Side-chain replacements in a minibinder against sugar fermentation stimulation protein B

Target sequence: MNNVRNDWHQADIIAALRKRGTTLAAVSREAGLSSSTLANTLSRPWPKGEWIIANYLEIYPSEIWPSCYFDS

Starting binder, 81 residues: SPKEVSRKEAVEIFSQLAEVAKKRGDNGAYNFFRKLIKDLSAEVLRMFAGLVKDLQKKGLSEEEIARIVFKALKKYLESDQ

A model of the two together, with the target as the first chain:
Amino acid sequence: MNNVRNDWHQADIIAALRKRGTTLAAVSREAGLSSSTLANTLSRPWPKGEWIIANYLEIYPSEIWPSCYFDS
Amino acid sequence: SPKEVSRKEAVEIFSQLAEVAKKRGDNGAYNFFRKLIKDLSAEVLRMFAGLVKDLQKKGLSEEEIARIVFKALKKYLESDQ
């Protein structure tokens, strides 16, 4: 079942980053972006930002946003 | 993880996706995958090759993988700036 209800909620993404000792703002700065840039990625599709988050979590973006990959 | 795919393996993966597109008669996707091997940074090439391997582990067909990766790469490249 590959639809939007299987996508991670924003809170889940934030929690996963927190378990790794970091925040969206810190990850954004490490990527050379403003502190708020990756948080804005969560409010609209930004494939490059999504890959930055996924890479930090050491999973593929298709695990976090399956609706973007498996459904039309 | 993305770091586990070598450049050589990534090239092999995208060459295979190009052949899948060729067998379907999808010349646009064929040319896209062939050009990718030459034009993309090694890092991005390895990132998406890793995605291919992950989808293979999930049991998706070659055609499904080619379609998904083609769409994802196009969106990634179009989001530049």

The target is sugar fermentation stimulation protein B (Ner-like protein) from Enterobacterales, possibly a single domain of it. Every structure and binding effect described here is computed, not measured.

The starting binder meets a largely aromatic site, mainly through its helices 3 and 4. Helix 3 lies against target W51, Y60, Y69 and F70, with the acidic target E63 nearby. Helix 4 runs from target Y69 and F70 toward P47, K48 and W51. Each mutant is made from, and compared with, the best design so far, called the reference.

1. F48→V is predicted to be a large setback. In the reference, F48 on binder helix 3 rests against target W51, while the mutant gives no reliable model of the complex. A short, branched valine probably cannot replace the broad surface that phenylalanine offers to tryptophan. The starting design remains the reference.

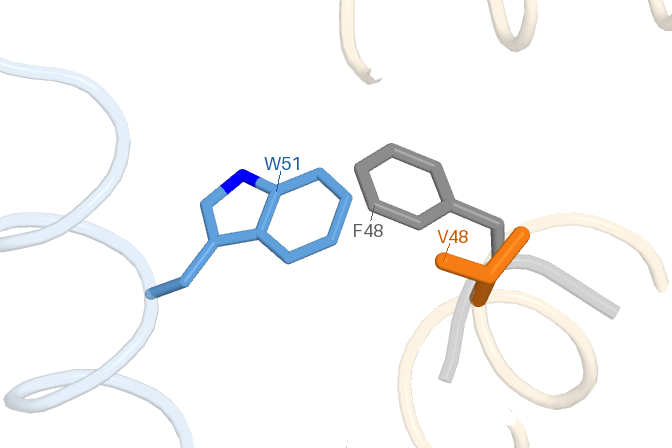
F48→V beside target W51, with the old side chain in gray, the new one in orange and the target in blue. The close-ups each come from a single predicted structure, whose polar contacts are dashed; only those that persist from model to model count as bonds in the text.

2. D54→H moves predicted binding upward. On helix 3, D54 lies against target Y60 but puts a negative charge close to target E63. Histidine keeps the Y60 contact, packs against E63 and hydrogen bonds to it. The gain plausibly comes from exchanging charge repulsion for a compatible polar contact. This mutant becomes the reference.

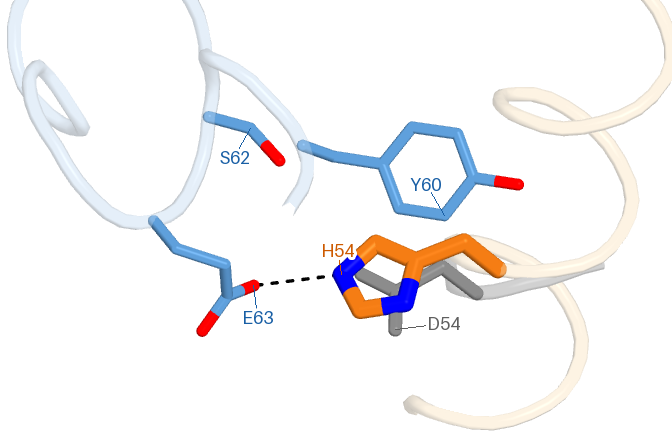
D54→H with target Y60, S62 and E63.

3. For the K75→A mutant, computed affinity holds about steady. K75 on helix 4 leans on target P47, which alanine hardly reaches. That stretch of lysine packing seems to contribute little, or its loss may be offset by alanine's preference for helices. The replacement is not kept.

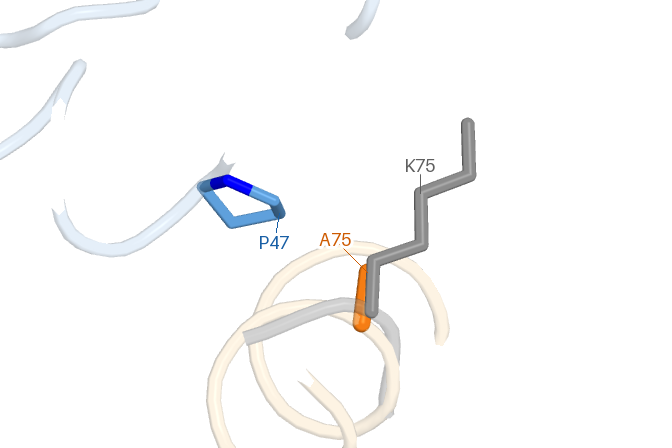
K75→A with target P47.

4. If M47→A/F48→I/L51→E is made, the binder is expected to bind far worse. All three original helix 3 residues contact target W51, and L51 also meets target Y60. The mutant cannot be placed on the target with confidence. Trimming hydrophobic side chains while adding a carboxylate among aromatic rings probably dismantles this patch, though the individual effects cannot be separated. The reference stands.

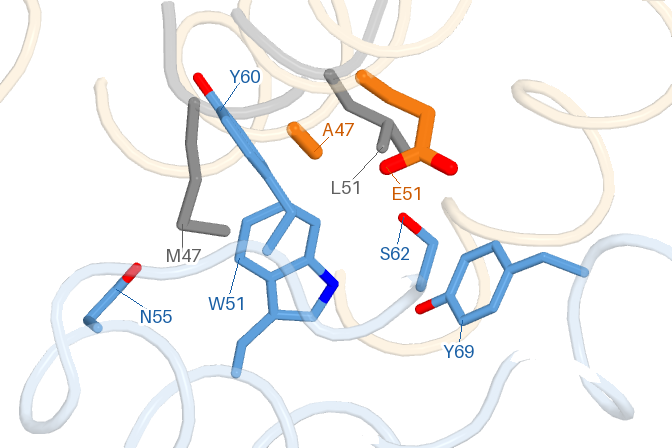
L51→E and M47→A laid onto the earlier design's pose, with target W51, N55, Y60, S62 and Y69.

5. Carrying S1→N/L51→G, the binder has a much weaker predicted interaction than the reference. Its terminal S1 only grazes target Y60, whereas its L51 packs against target W51 and Y60. No dependable bound arrangement emerges for the mutant. Glycine is the likelier cause, since it removes the side chain and tends to loosen helices, but it is not tested alone. Neither replacement is kept.

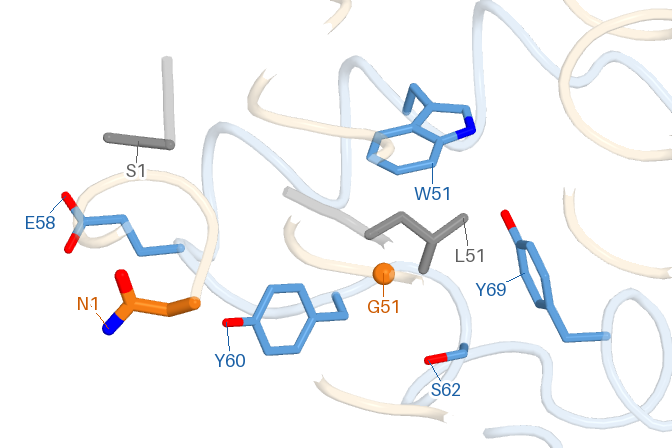
L51→G and S1→N with target W51, E58, Y60, S62 and Y69.

6. K58→R/I68→Y/S79→R is a large setback in the prediction. In the reference, K58 on helix 3 skims target E63 and F70, and I68 on helix 4 fits against target Y69 and F70. Binder loop residue S79 touches target P47 and hydrogen bonds to the backbone of target K48. All three side chains grow, so crowding may be why the mutant has no convincing binding mode. The set is dropped.

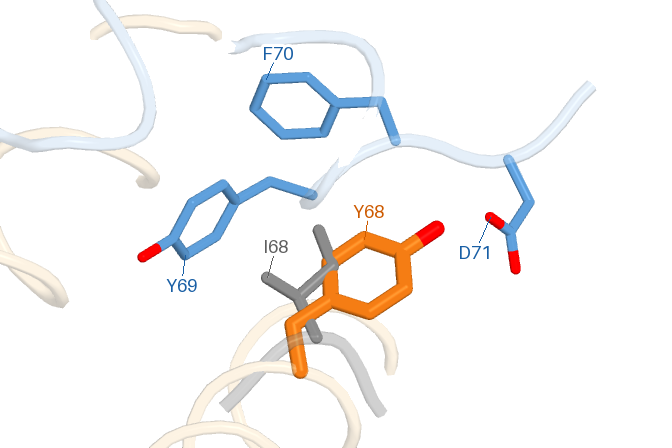
I68→Y with target Y69, F70 and D71.

7. For the M47→W mutant, predicted affinity declines. Either side chain on helix 3 contacts target W51. Elsewhere, binder L51 gains contact with target Y69 while binder L60 loses target F70. The rigid indole may shift the binder's seating where flexible methionine adapts to it. M47 stays.

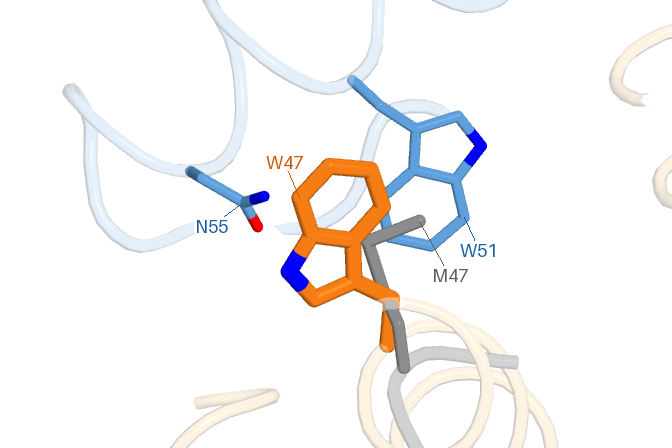
M47→W with target W51 and N55.

8. If L60→I is made, the binder is expected to bind about equally well. Both isomers reach target F70 from this loop, suggesting that the position of the branch matters little. A salt bridge appears between binder K58 and target E63 without a clear overall benefit. The reference is unchanged.

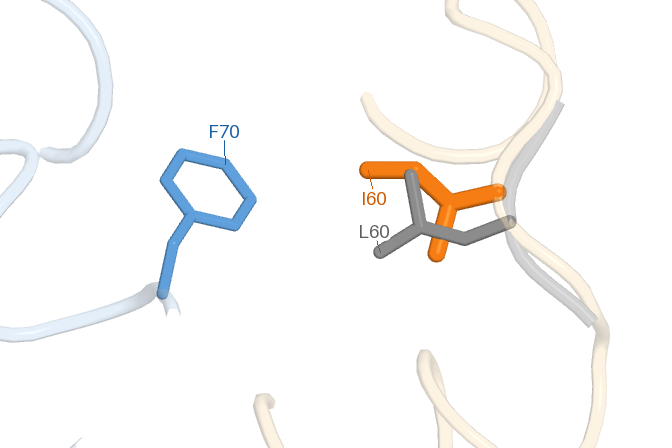
L60→I with target F70.

9. With P2→L/K75→R/D80→P, the modelled interaction is stronger than that of the reference. Near the binder's N terminus, P2 has no stable contact, while leucine reaches target E58 and Y60. On helix 4, R75 keeps the contact with target P47 and adds a salt bridge to target E50. In the tail, P80 gives up aspartate's salt bridge to target K48, and its backbone hydrogen bonds to target W46. Target K48 now meets binder Q81 and hydrogen bonds to the backbone of binder S79. Added packing, charge pairing or a reshaped tail could each help, and all three replacements are carried forward.

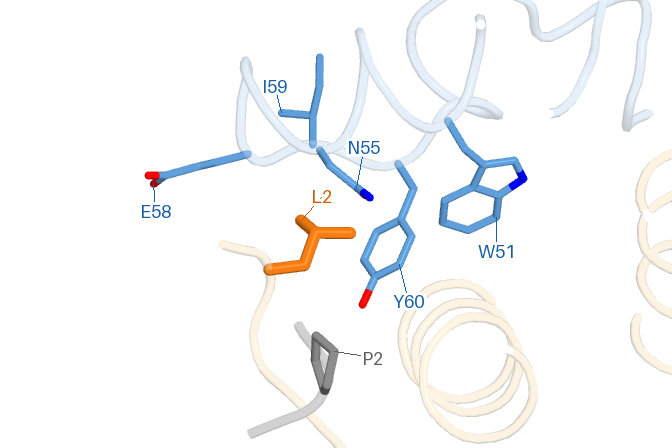
P2→L with target W51, N55, E58, I59 and Y60, the old binder laid onto the new pose.

10. L60→M is predicted to be a wash. Methionine takes over the loop's contact with target F70, while binder Q81 loses touch with target K48. Together with the isoleucine result, this suggests that hydrophobic side chains of similar size are interchangeable here. L60 is retained.

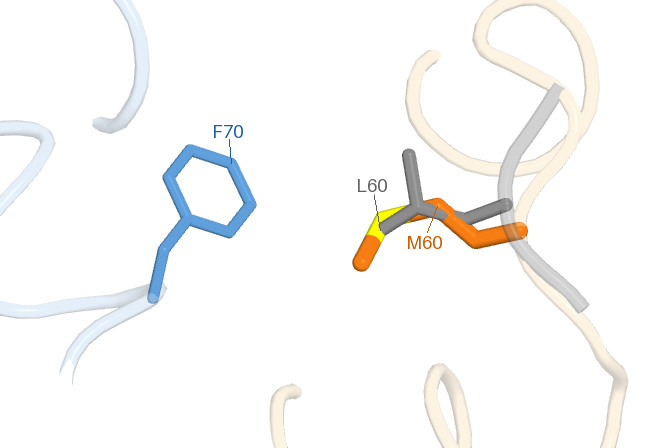
L60→M with target F70.

11. For K3→N/I65→T, the direction of predicted binding is upward. K3 in the binder's N-terminal loop has no lasting target contact, and asparagine only brushes target Y60. Position 65 on helix 4 makes no steady contact as either residue. The contacts do not explain the gain. Both replacements enter the reference.

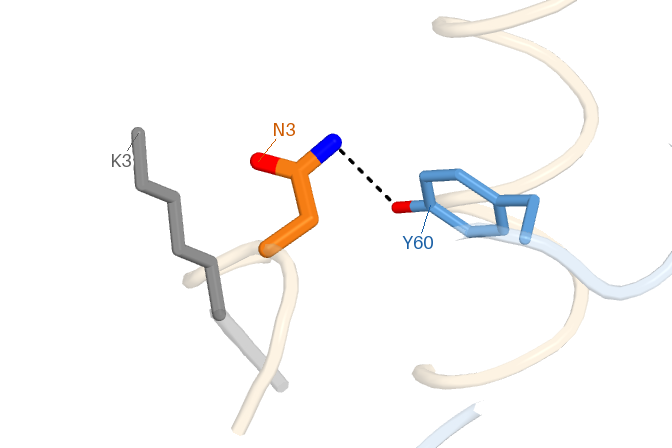
K3→N with target Y60.

12. For the L40→A mutant, computed affinity improves. Neither side chain at this binder loop position engages the target consistently, but the backbone of binder N3 gains a hydrogen bond to target Y60. The effect is presumably indirect, perhaps a small change in how the binder settles. This mutant is the new reference.

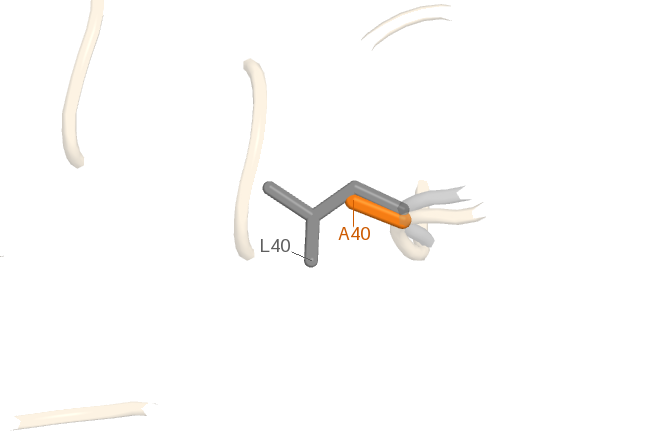
L40→A, with no target residue close enough to be drawn.

13. If L51→F/L55→I/S79→T is made, binding is expected to stay about the same. On helix 3, F51 keeps target W51 and Y60 and adds target S62 and Y69, while I55 still meets target F70. T79 preserves serine's contacts with target P47 and K48. Binder K58 gains packing against F70, but binder I68 loses Y69 and binder Y76 loses P47. Gains along helix 3 may be cancelled by losses along helix 4. The set is not adopted.

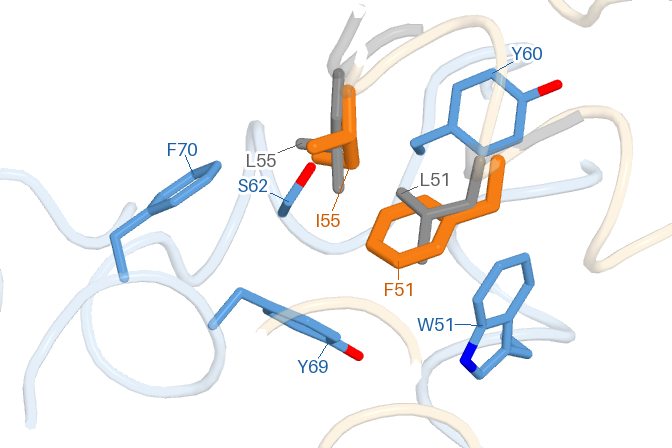
L51→F and L55→I with target W51, Y60, S62, Y69 and F70.

14. Carrying Q81→F, the binder roughly matches the reference in predicted binding. Its C-terminal residue lies against target K48 as either glutamine or phenylalanine. The ring finds no new partner and probably buries little extra surface at the chain end. Q81 stays.

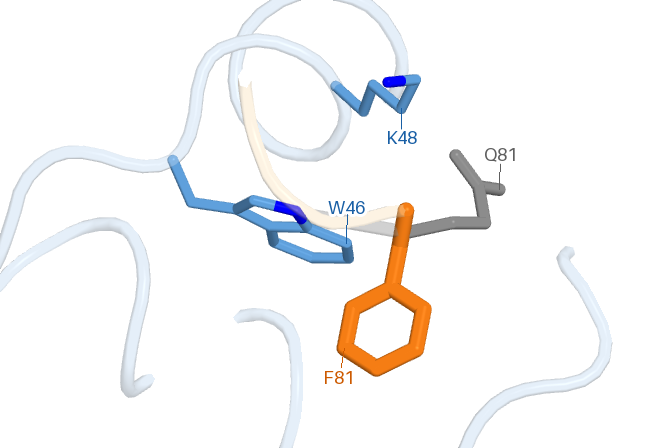
Q81→F with target W46 and K48.

15. R75→I/Y76→A is computed to be a major setback. On helix 4, R75 contacts target P47 and pairs with target E50, while Y76 spans target P47, K48 and W51. The mutant's placement on the target is uncertain. Since alanine is tolerated at position 75 in an earlier background, loss of the tyrosine ring is the stronger suspect, although losing the salt bridge may add to it. Neither replacement is kept.

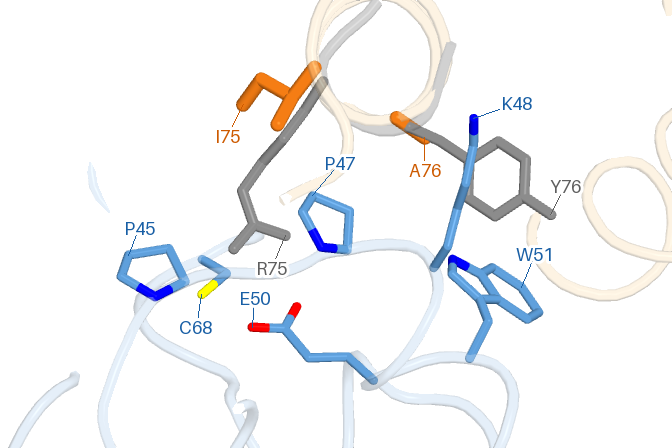
R75→I and Y76→A laid onto the earlier design's pose, with target P45, P47, K48, E50, W51 and C68.

16. S79→F moves predicted binding in no clear direction. Serine in the binder's tail touches target P47 and makes a backbone hydrogen bond to target K48. Phenylalanine loses that bond but spreads across target P45, W46 and P47. This looks like an even exchange of a polar contact for ring packing, and the reference stands.

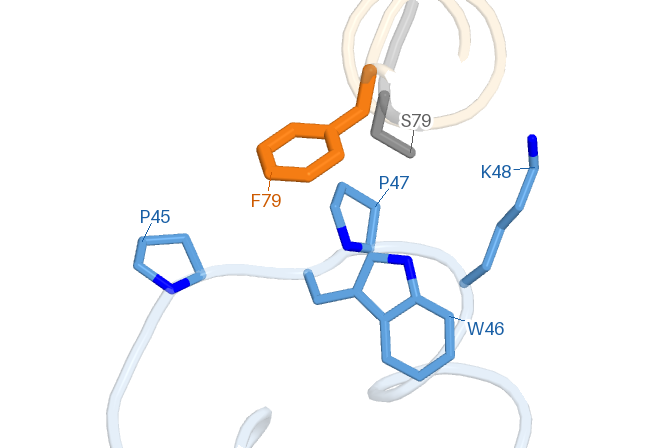
S79→F with target P45, W46, P47 and K48.

17. For the S1→D/I68→K mutant, predicted affinity declines sharply. Binder S1 only lightly touches target E58 and Y60, and aspartate brings a like charge near E58. On helix 4, K68 keeps target Y69 and forms a salt bridge with target D71, but lacks isoleucine's contact with target F70. Binder H54 gains a hydrogen bond to target S62, while binder N3 loses its bond to Y60 and binder A72 leaves Y69. Repulsion at the terminus, a charge in the aromatic patch, or both may outweigh the new polar contacts. The pair is dropped.

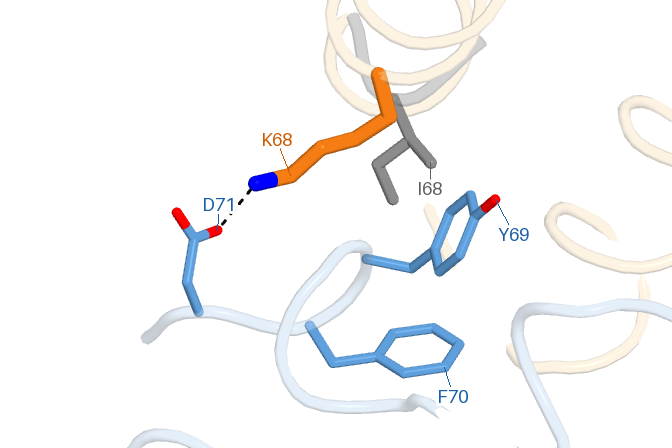
I68→K with target Y69, F70 and D71.

18. If S1→E/L2→Q/F48→Q is made, the binder is expected to bind far worse. Binder E1 replaces a glancing contact with a backbone-to-backbone hydrogen bond to target E58. Binder Q2 keeps leucine's contacts with target E58, I59 and Y60 and adds hydrogen bonds to target N55 and the I59 backbone. Binder Q48 still touches target W51, so the contacts alone do not explain the drop. Loss of aromatic packing would fit the F48→V result, though an acidic first residue also features in mutant 17. The reference is unchanged.

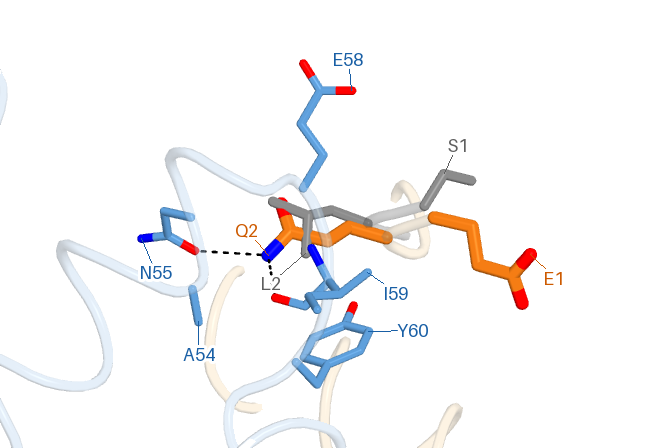
L2→Q and S1→E with target A54, N55, E58, I59 and Y60.

The best design overall is mutant 12, which carries P2→L/K3→N/L40→A/D54→H/I65→T/K75→R/D80→P. It is predicted to bind far better than the starting design, and its interface is modelled with confidence.

Final binder sequence: SLNEVSRKEAVEIFSQLAEVAKKRGDNGAYNFFRKLIKDASAEVLRMFAGLVKHLQKKGLSEEETARIVFKALKRYLESPQ

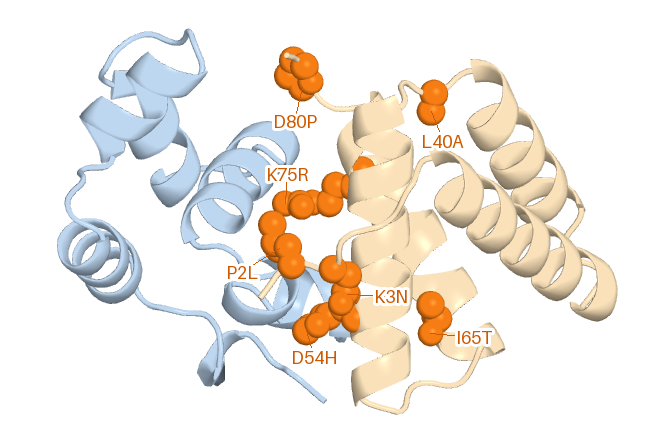
The whole final complex, with the target in pale blue, the binder in pale orange and the side chains that differ from the start as orange spheres.

The predictions favor a binder that covers the target's aromatic residues with well-fitted hydrophobic side chains. Around target W51 and Y60, these are binder M47, F48, L51 and Y76. Phenylalanine at 48 and methionine at 47 are supported by single replacements. The case for leucine or phenylalanine at 51 and tyrosine at 76 rests on combined mutants. At target Y69 and F70, the favored arrangement keeps binder L55, I68 and A72 nonpolar, while binder position 60 accepts leucine, isoleucine or methionine.

Around this core, the predictions favor complementing the target's acidic residues, most clearly with binder H54 opposite target E63. Binder R75 opposite target E50, binder L2 against target E58, I59 and Y60, and binder P80 near target W46 are favored as a group. Binder A40 and the N3/T65 pair also help in the models, with little direct side-chain contact.

The predictions disfavor small or polar side chains in the core, tryptophan at binder position 47, and an acid facing target E63. Tyrosine or lysine at binder position 68 and acids at position 1 are suspect, though seen only in combination. Extra rings at binder positions 79 and 81 bring no clear computed gain, and new hydrogen bonds or salt bridges do not rescue the mutants that make the hydrophobic core more polar.